# Fitting an antibody to a cupin surface

An exposed hydrophobic side chain gains from being covered, but burying a charged one costs it its water. A binder for this site on a cupin domain-containing protein from Dysgonomas had to handle both, because leucine, methionine, valine and proline lay among lysines and acidic residues. All structures and binding effects described here were predicted by computer, not measured at the bench.

Target sequence: MDKISSKPFFISNQEPVYTIDKGVTRQFIGYTNDLMTVKVMFEKGAIGYLHKHVHTQSAYIAAGKFEVMINGETKVLIAGDGFLAESNIEHGVVCLESGIIIDTFTPIRKDFYETIKE

Starting antibody Fv: VH: QVQLQQSGAELARPGASVKLSCKASGYDFEYYEMSWVKQRTGQGLEWIGENFAYNGVTYHNEKFRGKATLTADKSSSTAYVQLSSLTSEDSAVYFCARENPGKGLQYWGQGTLVTVSA VL: DVLMTQTPLSLPVSLGDQASISCRSSQSHLNILRRQTLEWYLQKPGQSPKLLIYKLSRRASGVPDRFSGSGSGTDFTLKISRVEAEDLGVYYCFQPGRTTSTFGGGTKLEIK

The two are predicted to dock like this:
């Protein structure tokens, strides 16, 4: 059981940007085995497809405008808003105006961690 | 390489219980959900449920609540399904499959045949 | 409860044919985002199922581009542009959900 820990500081213009889908990119803000925070950048029209995962996810809209679906309920969220996806709650987003979502997961999204390049 | 190695065939009497195992290798077992799938001879697939070894959380298809108990042992990287109060309708092949969040059931075990006969 | 109804139950083809397999959700309405969760699996005789398509239209790693998935309303389609011998088997659609994840009943793709 390897101990995982990112650097203590995230300097956004110095950290790698990963393309994860059309119009969607990600930077890793910080993580340990028990927690991961990522910055996700969306172009207008980009989709965070509906999915579920066992991880609890807390999300904060840092910029832009998003249509967010949580367990069948849909709301439009703007900068300063956020949402909670408890374990296995279906959720997804459609980017209405180019923006940024800050996602925190517990435990670590190991699948995301495995995309990191040295 | 991700591998899921399932335990051998089981022959059981009606009313008994059996516990099937799925030993995982090639990835960090506790950070990925494991699903279980039933297939009766000559019939389709039924999703039983999933277990997350990190914290022991389970989700079941309601059909299998009380029939199937999903557990995991982090130290041996092994997932289990226990089938109780067996009847002939429980005679089937049982698969384990590892979920990749948002990307489906990517890796499957070879299946374990359970035969329930008087 | 959600049912996923597949048609046809058996689809005889000649090698090189196009094939089209349908799956329909029993839900009266599906949100566009939920429609995008649909998956397709292939099970060859004597083998475990194998993921073909996830997120409605995304091919899994190693899946040839002759496979494509789509959907509209509550109806979903898997197309194979040129059937090869390795494509024969039973195809299942799958709708993930929190407490009810549902496979379709299967469509057997077989030689005429």

Numbering runs sequentially along each chain. Antibody residues carry a VH or VL label, and unlabelled residues belong to the target. Each candidate was built on the best design so far, the current lead, and compared with it.

## VL N31L + T37L + R98F

In CDR-L1, VL Asn31 touched Met69 and VL Thr37 touched Leu50, while VL Arg98 in CDR-L3 lay against Asn88 and Ile89. The candidate badly underperformed in silico. It yielded no reliable bound structure, so the contacts offered no explanation.

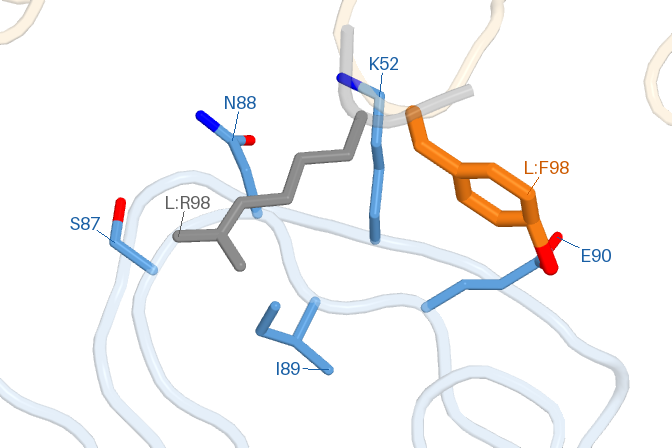
VL R98F near Asn88 and Ile89, with the old side chain gray, the new one orange and target residues blue. The close-ups each come from a single predicted structure, whose polar contacts are dashed; a bond that most other predictions lack is treated as absent in the text.

## VH E33Y + F52M + V57M

VH Glu33 in CDR-H1 rested on Val54. In CDR-H2, VH Phe52 covered Val54 and Pro107, and VH Val57 grazed Ser87. Together, the substitutions were predicted to diminish binding sharply. The binding geometry was again uncertain, and no single change could be blamed.

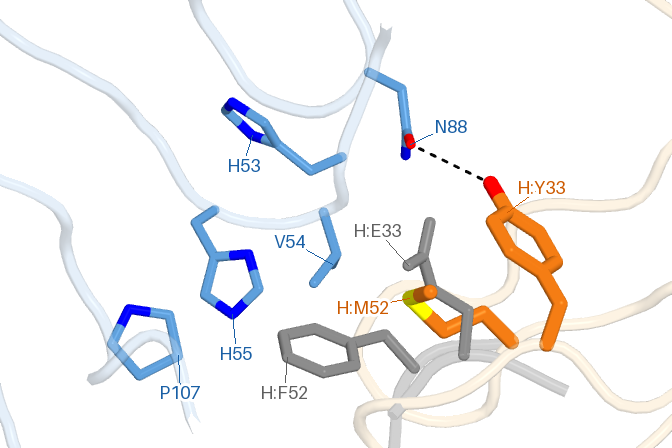
VH F52M and E33Y beside Val54 and Pro107.

## VH Y54H

VH Tyr54 in CDR-H2 hydrogen-bonded to Asp34 and leaned on Pro107. Histidine left predicted binding about the same and was not adopted. Its ring kept the proline contact without the hydrogen bond, suggesting that packing mattered more here than the hydroxyl.

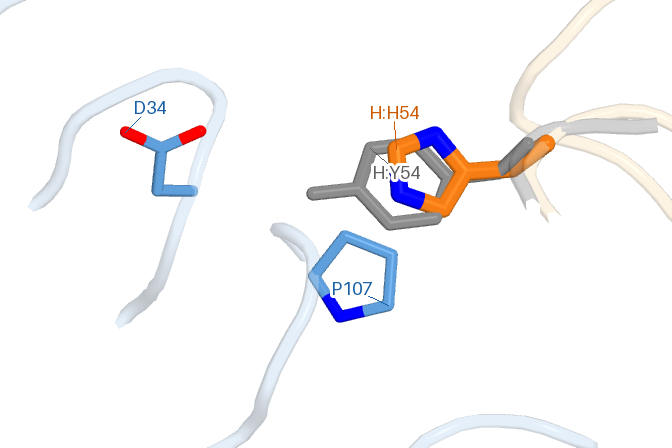
VH Y54H with Asp34 and Pro107.

## VH N100M

VH Asn100 in CDR-H3 only brushed Asp111. With methionine, the candidate roughly matched the current lead in silico, and asparagine stayed. Methionine was just as peripheral, which probably explained the tolerance. Nearby, VH Glu99 gained a salt bridge to Lys52, while VH Pro101 lost contact with Asp111.

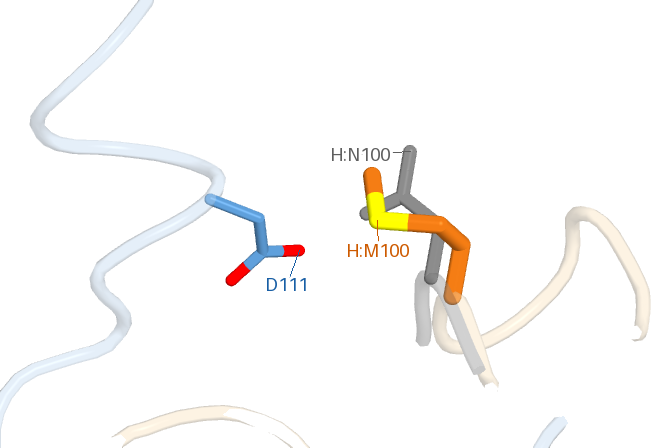
VH N100M near Asp111.

## VL L33F

VL Leu33 in CDR-L1 sat on a hydrophobic patch formed by Leu50, Met69, Gly92 and Val94. Phenylalanine was predicted to boost binding, and this candidate became the current lead.

The ring kept those contacts and extended to Glu67, Val68, Thr74 and Val93, while the residue's backbone hydrogen-bonded to that of Leu50. The larger, flat side chain probably covered surface that leucine had left open. VL Arg35 also gained a salt bridge to Asp21 and contact with Tyr49, although VL Asn31 left Met69.

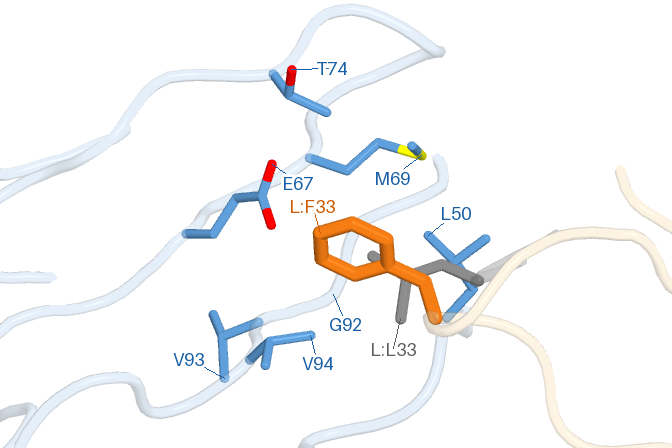
VL L33F among Leu50, Glu67, Met69, Thr74 and Val94.

## VL Q36N + T37V + S101N

In the current lead, VL Gln36 and VL Thr37 in CDR-L1 and VL Ser101 in CDR-L3 made no lasting target contact. The candidate outperformed that lead in silico, so all three substitutions were carried forward. The new residues made no persistent contact either, and VL Arg98 stopped touching Glu90. The contacts did not explain the gain, though an effect on loop shape was possible.

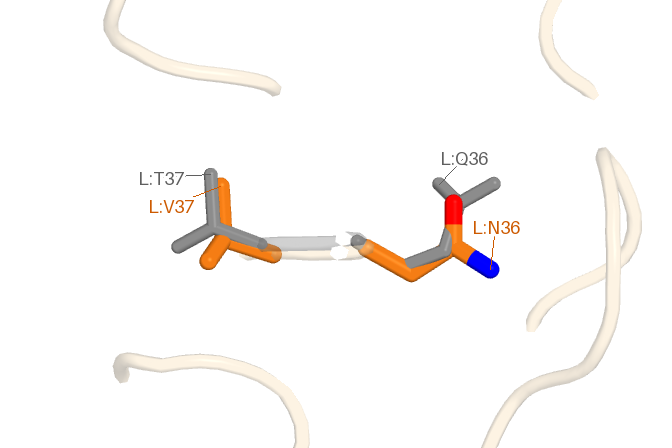
VL Q36N and T37V, with no target residue close enough to draw.

## VH E33F

VH Glu33 lay against Val54, a charged side chain beside a nonpolar one. Phenylalanine greatly diminished predicted binding. It still touched Val54 but found no new partner, while VH Tyr31 lost its packing with Asn33 and VL Arg58 replaced VL Arg35 at Asp21. The ring's bulk may have shifted the fit.

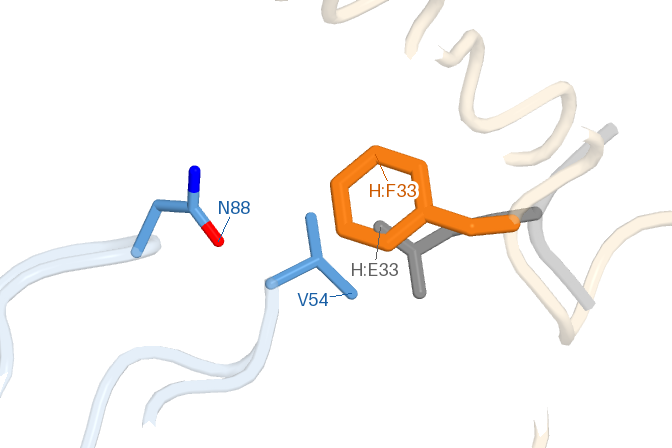
VH E33F beside Val54 and Asn88.

## VH Y32V + VL R35V

VH Tyr32 in CDR-H1 lay along Lys110 and hydrogen-bonded to Glu114. VL Arg35 in CDR-L1 paired with Asp21 and touched Tyr49. The double valine candidate underperformed by a wide margin in silico.

VH Val32 had no lasting contact, and VL Val35 kept only Tyr49, leaving Asp21 to VL Arg58. Valine likely lacked the reach and polar groups these positions used, though the two effects could not be separated.

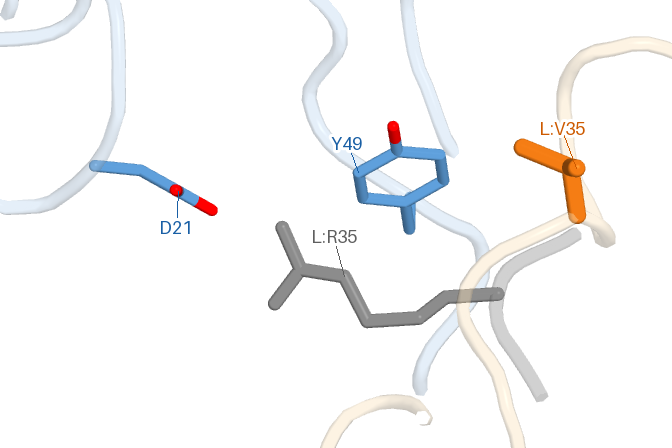
VL R35V with Asp21 and Tyr49.

## VH D28T + Y54R

VH Asp28 in CDR-H1 formed a salt bridge with Lys110, and VH Tyr54 met Asp34 and Pro107. Predicted binding fell steeply when both were replaced, and no dependable complex emerged. Removing a charge pair and a packing ring together was a plausible cause, but an unconfirmed one.

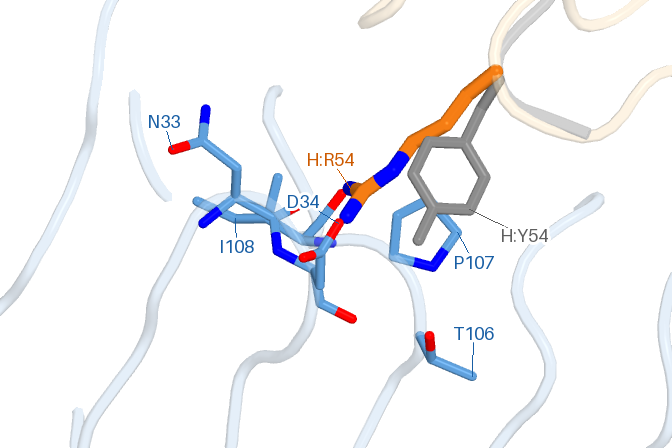
VH Y54R laid onto the earlier design's pose, near Asp34 and Pro107.

## VH F52Y + VL R35K

VH Phe52 covered Val54 and Pro107, while VL Arg35 engaged Asp21 and Tyr49. These conservative substitutions were predicted to diminish binding severely.

VH Tyr52 retained the packing, but VL Lys35 held only Tyr49, and VH Tyr59 lost its hydrogen bond to the Ser87 side chain. The added hydroxyl may have suited the nonpolar patch poorly, or lysine may have failed to reproduce arginine's reach.

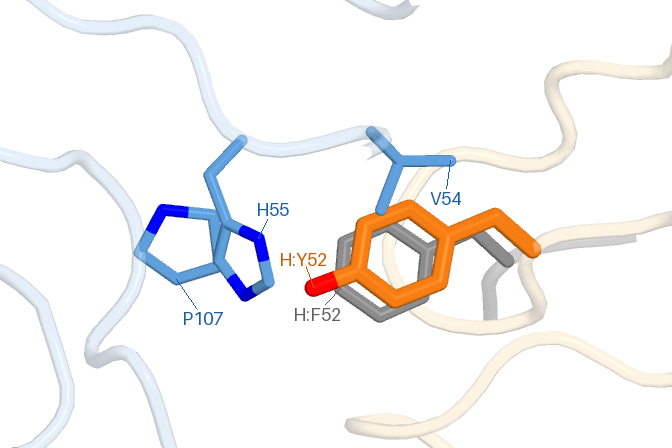
VH F52Y beside Val54, His55 and Pro107.

## VL G97A

VL Gly97 in CDR-L3 skimmed Lys52 and Glu90. Adding a methyl group made the design underperform in silico. Alanine rested on Glu90, but VL Phe33 lost Thr74 and VL Arg35 lost its bridge to Asp21. Even a small side chain here may have displaced neighbouring CDR-L1.

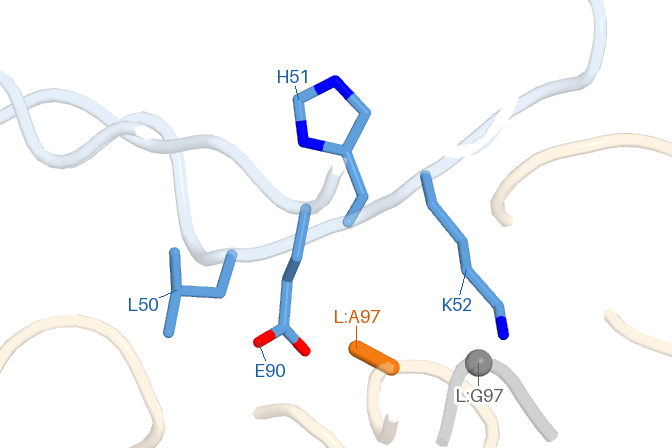
VL G97A near Lys52 and Glu90.

## VH F52I + VH Y59D + VL F33H

VH Phe52 spanned Val54 and Pro107, VH Tyr59 in CDR-H2 hydrogen-bonded to Ser87 and touched Asn88, and VL Phe33 covered the patch around Met69. Replacing all three strongly diminished computed binding.

VH Ile52 lost Pro107, VH Asp59 traded the tyrosine's contacts for a salt bridge to Lys52, and VL His33 hydrogen-bonded to Glu67 but covered less of the patch. The new polar interactions apparently did not repay the lost packing.

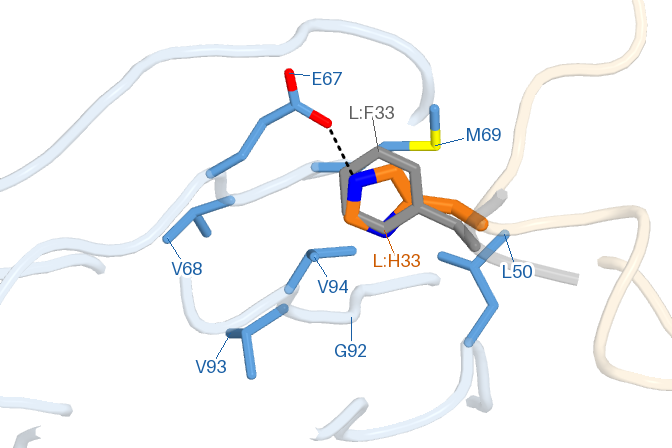
VL F33H among Leu50, Glu67, Met69 and Val94.

## VL L30R + R98P

VL Leu30 in CDR-L1 had no stable target contact, and VL Arg98 made a backbone hydrogen bond to Lys52. The pair was predicted to boost binding, and both substitutions entered the current lead.

VL Arg30 stayed off the target, and VL Pro98 only grazed Lys52 and Glu90. CDR-L1, however, changed partners: the backbone bond to Leu50 passed from VL Phe33 to VL Arg34, which released Glu90, and VL Arg35 left Asp21 and settled against Leu50. VH Tyr31 also gained a hydrogen bond to Asn33. The benefit was probably indirect, perhaps through proline restraining CDR-L3, but neither substitution was tested alone.

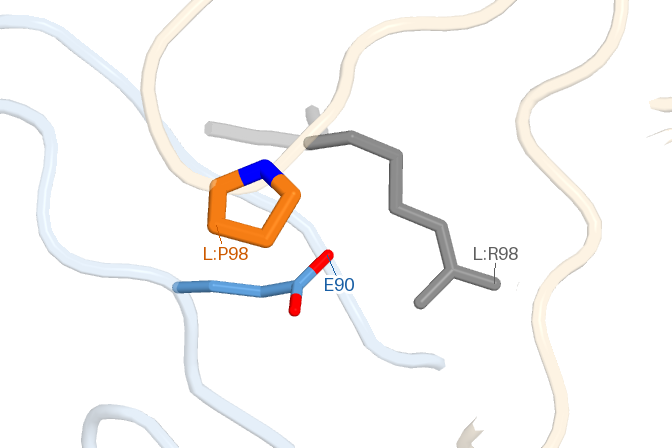
VL R98P near Glu90, with the old binder laid onto the new pose.

## VL P98G + T99V

VL Pro98 lightly touched Lys52 and Glu90, and its CDR-L3 neighbour VL Thr99 had no regular partner. This candidate fell far below the current lead in silico.

VL Gly98 made backbone hydrogen bonds to Lys52 and Glu90, and VL Val99 brushed Lys52. The Leu50 backbone bond returned to VL Phe33, while VL Arg35 lost Leu50 and a salt bridge to Glu90. Glycine's flexibility might have outweighed its new bonds, though valine could also have contributed.

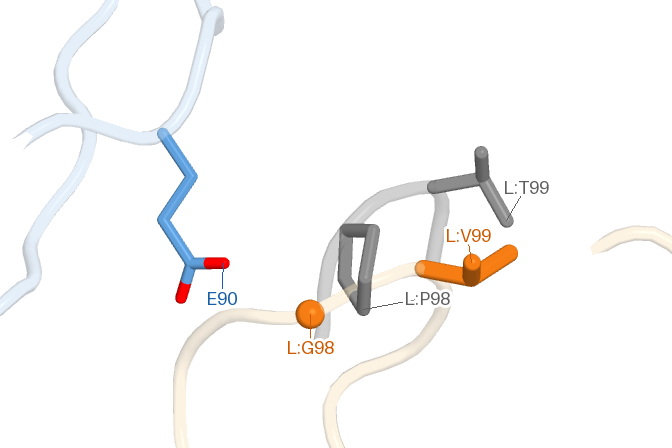
VL P98G and T99V near Glu90.

## VH E30D + VL G97F

VH Glu30 in CDR-H1 touched Met1, and VL Gly97 now made a backbone hydrogen bond to Lys52. The substitutions diminished predicted binding.

The shorter VH Asp30 lost Met1. VL Phe97 pressed against Leu50, Lys52 and Glu90 without the hydrogen bond, and VL Arg34 and VL Arg35 lost their hold on Leu50. As with alanine, crowding was a plausible reason, though the VH change may have shared the cost.

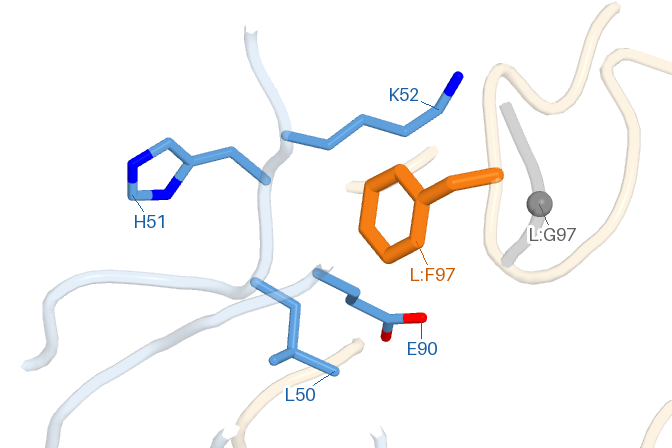
VL G97F with Leu50, Lys52 and Glu90.

## VH Y54G

VH Tyr54 still contacted Asp34 and Pro107. With that side chain removed, the candidate heavily underperformed in silico. Glycine held neither partner, VH Tyr31 lost its packing with Asn33 and Pro107, and VH Tyr32 lost its bond to Glu114. Since histidine had been tolerated, a ring here seemed both to cover Pro107 and to support the CDR-H1 contacts.

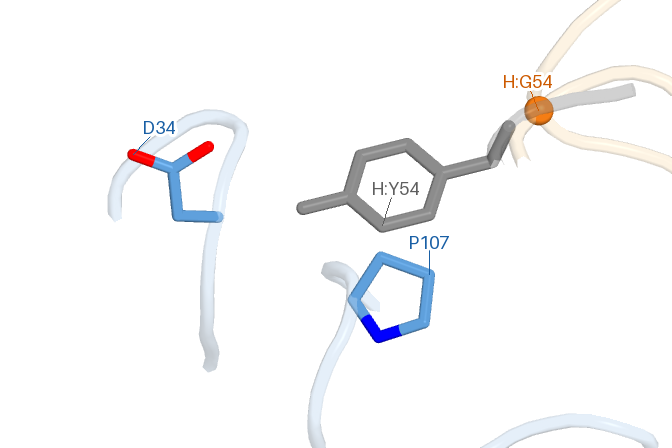
VH Y54G beside Asp34 and Pro107.

## VH Y59F + VL N36D

VH Tyr59 hydrogen-bonded to the backbone and side chain of Ser87 and lay against Ser87 and Asn88. VL Asn36 touched Tyr49. Binding was predicted to diminish, so the current lead stood.

VH Phe59 kept the packing but lacked the hydroxyl for those bonds, and VL Asp36 lost Tyr49 as the CDR-L1 contacts rearranged. Either loss could have accounted for the decline.

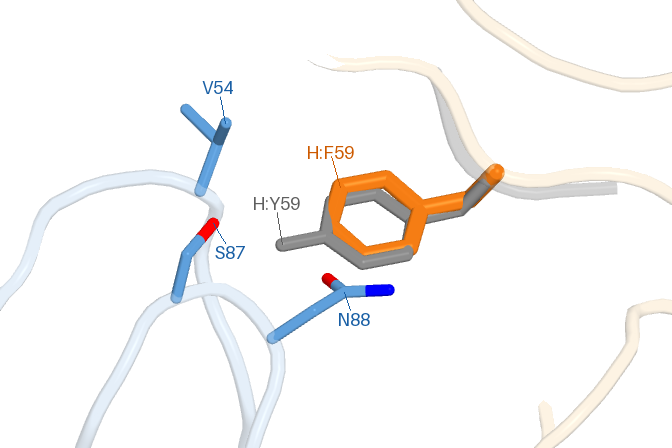
VH Y59F near Val54, Ser87 and Asn88.

## The resulting design

The overall best design carried VL L30R + L33F + Q36N + T37V + R98P + S101N, with VH unchanged. It far outperformed the starting antibody in silico, and its interface was predicted with confidence.

Final sequence: VH: QVQLQQSGAELARPGASVKLSCKASGYDFEYYEMSWVKQRTGQGLEWIGENFAYNGVTYHNEKFRGKATLTADKSSSTAYVQLSSLTSEDSAVYFCARENPGKGLQYWGQGTLVTVSA VL: DVLMTQTPLSLPVSLGDQASISCRSSQSHRNIFRRNVLEWYLQKPGQSPKLLIYKLSRRASGVPDRFSGSGSGTDFTLKISRVEAEDLGVYYCFQPGPTTNTFGGGTKLEIK

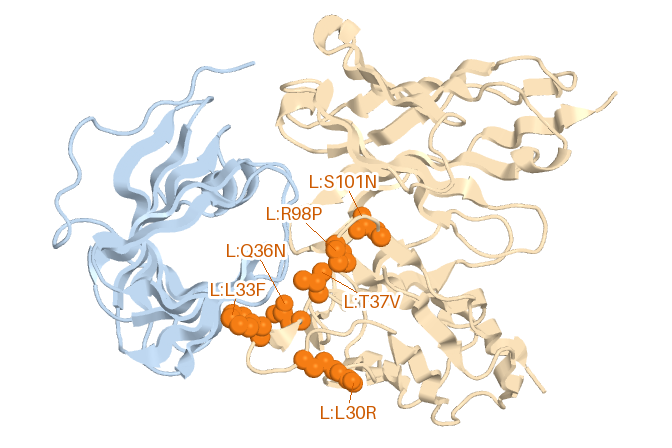
The whole final complex, with the target pale blue, the antibody pale orange and side chains that differ from the start as orange spheres.

## What this target wants from a binder

The predictions favored aromatic cover on two patches. Around Leu50, Met69 and Val94, VL Phe33 was the only substitution shown to help on its own. Around Val54 and Pro107, the preferred residues were VH Phe52 and a ring at VH 54, either tyrosine or histidine, with VH Tyr31 alongside.

The favored polar contacts used side chains with suitable charge and reach: VH Asp28 for Lys110, VH Tyr32 for Glu114, VH Tyr59 for Ser87, and VL Arg35 and VL Arg58 for Glu90 and Asp21, respectively. Support for these, as for VH Phe52, came from modelled contacts or combined substitutions. In CDR-L3, the predictions favored VL Gly97, whose backbone bonded to Lys52, and less certainly VL Pro98.

The predictions argued against adding a side chain at VL 97, placing a bulky aromatic at VH 33, stripping the ring from VH 54, or trading broad aromatic packing for scattered polar bonds.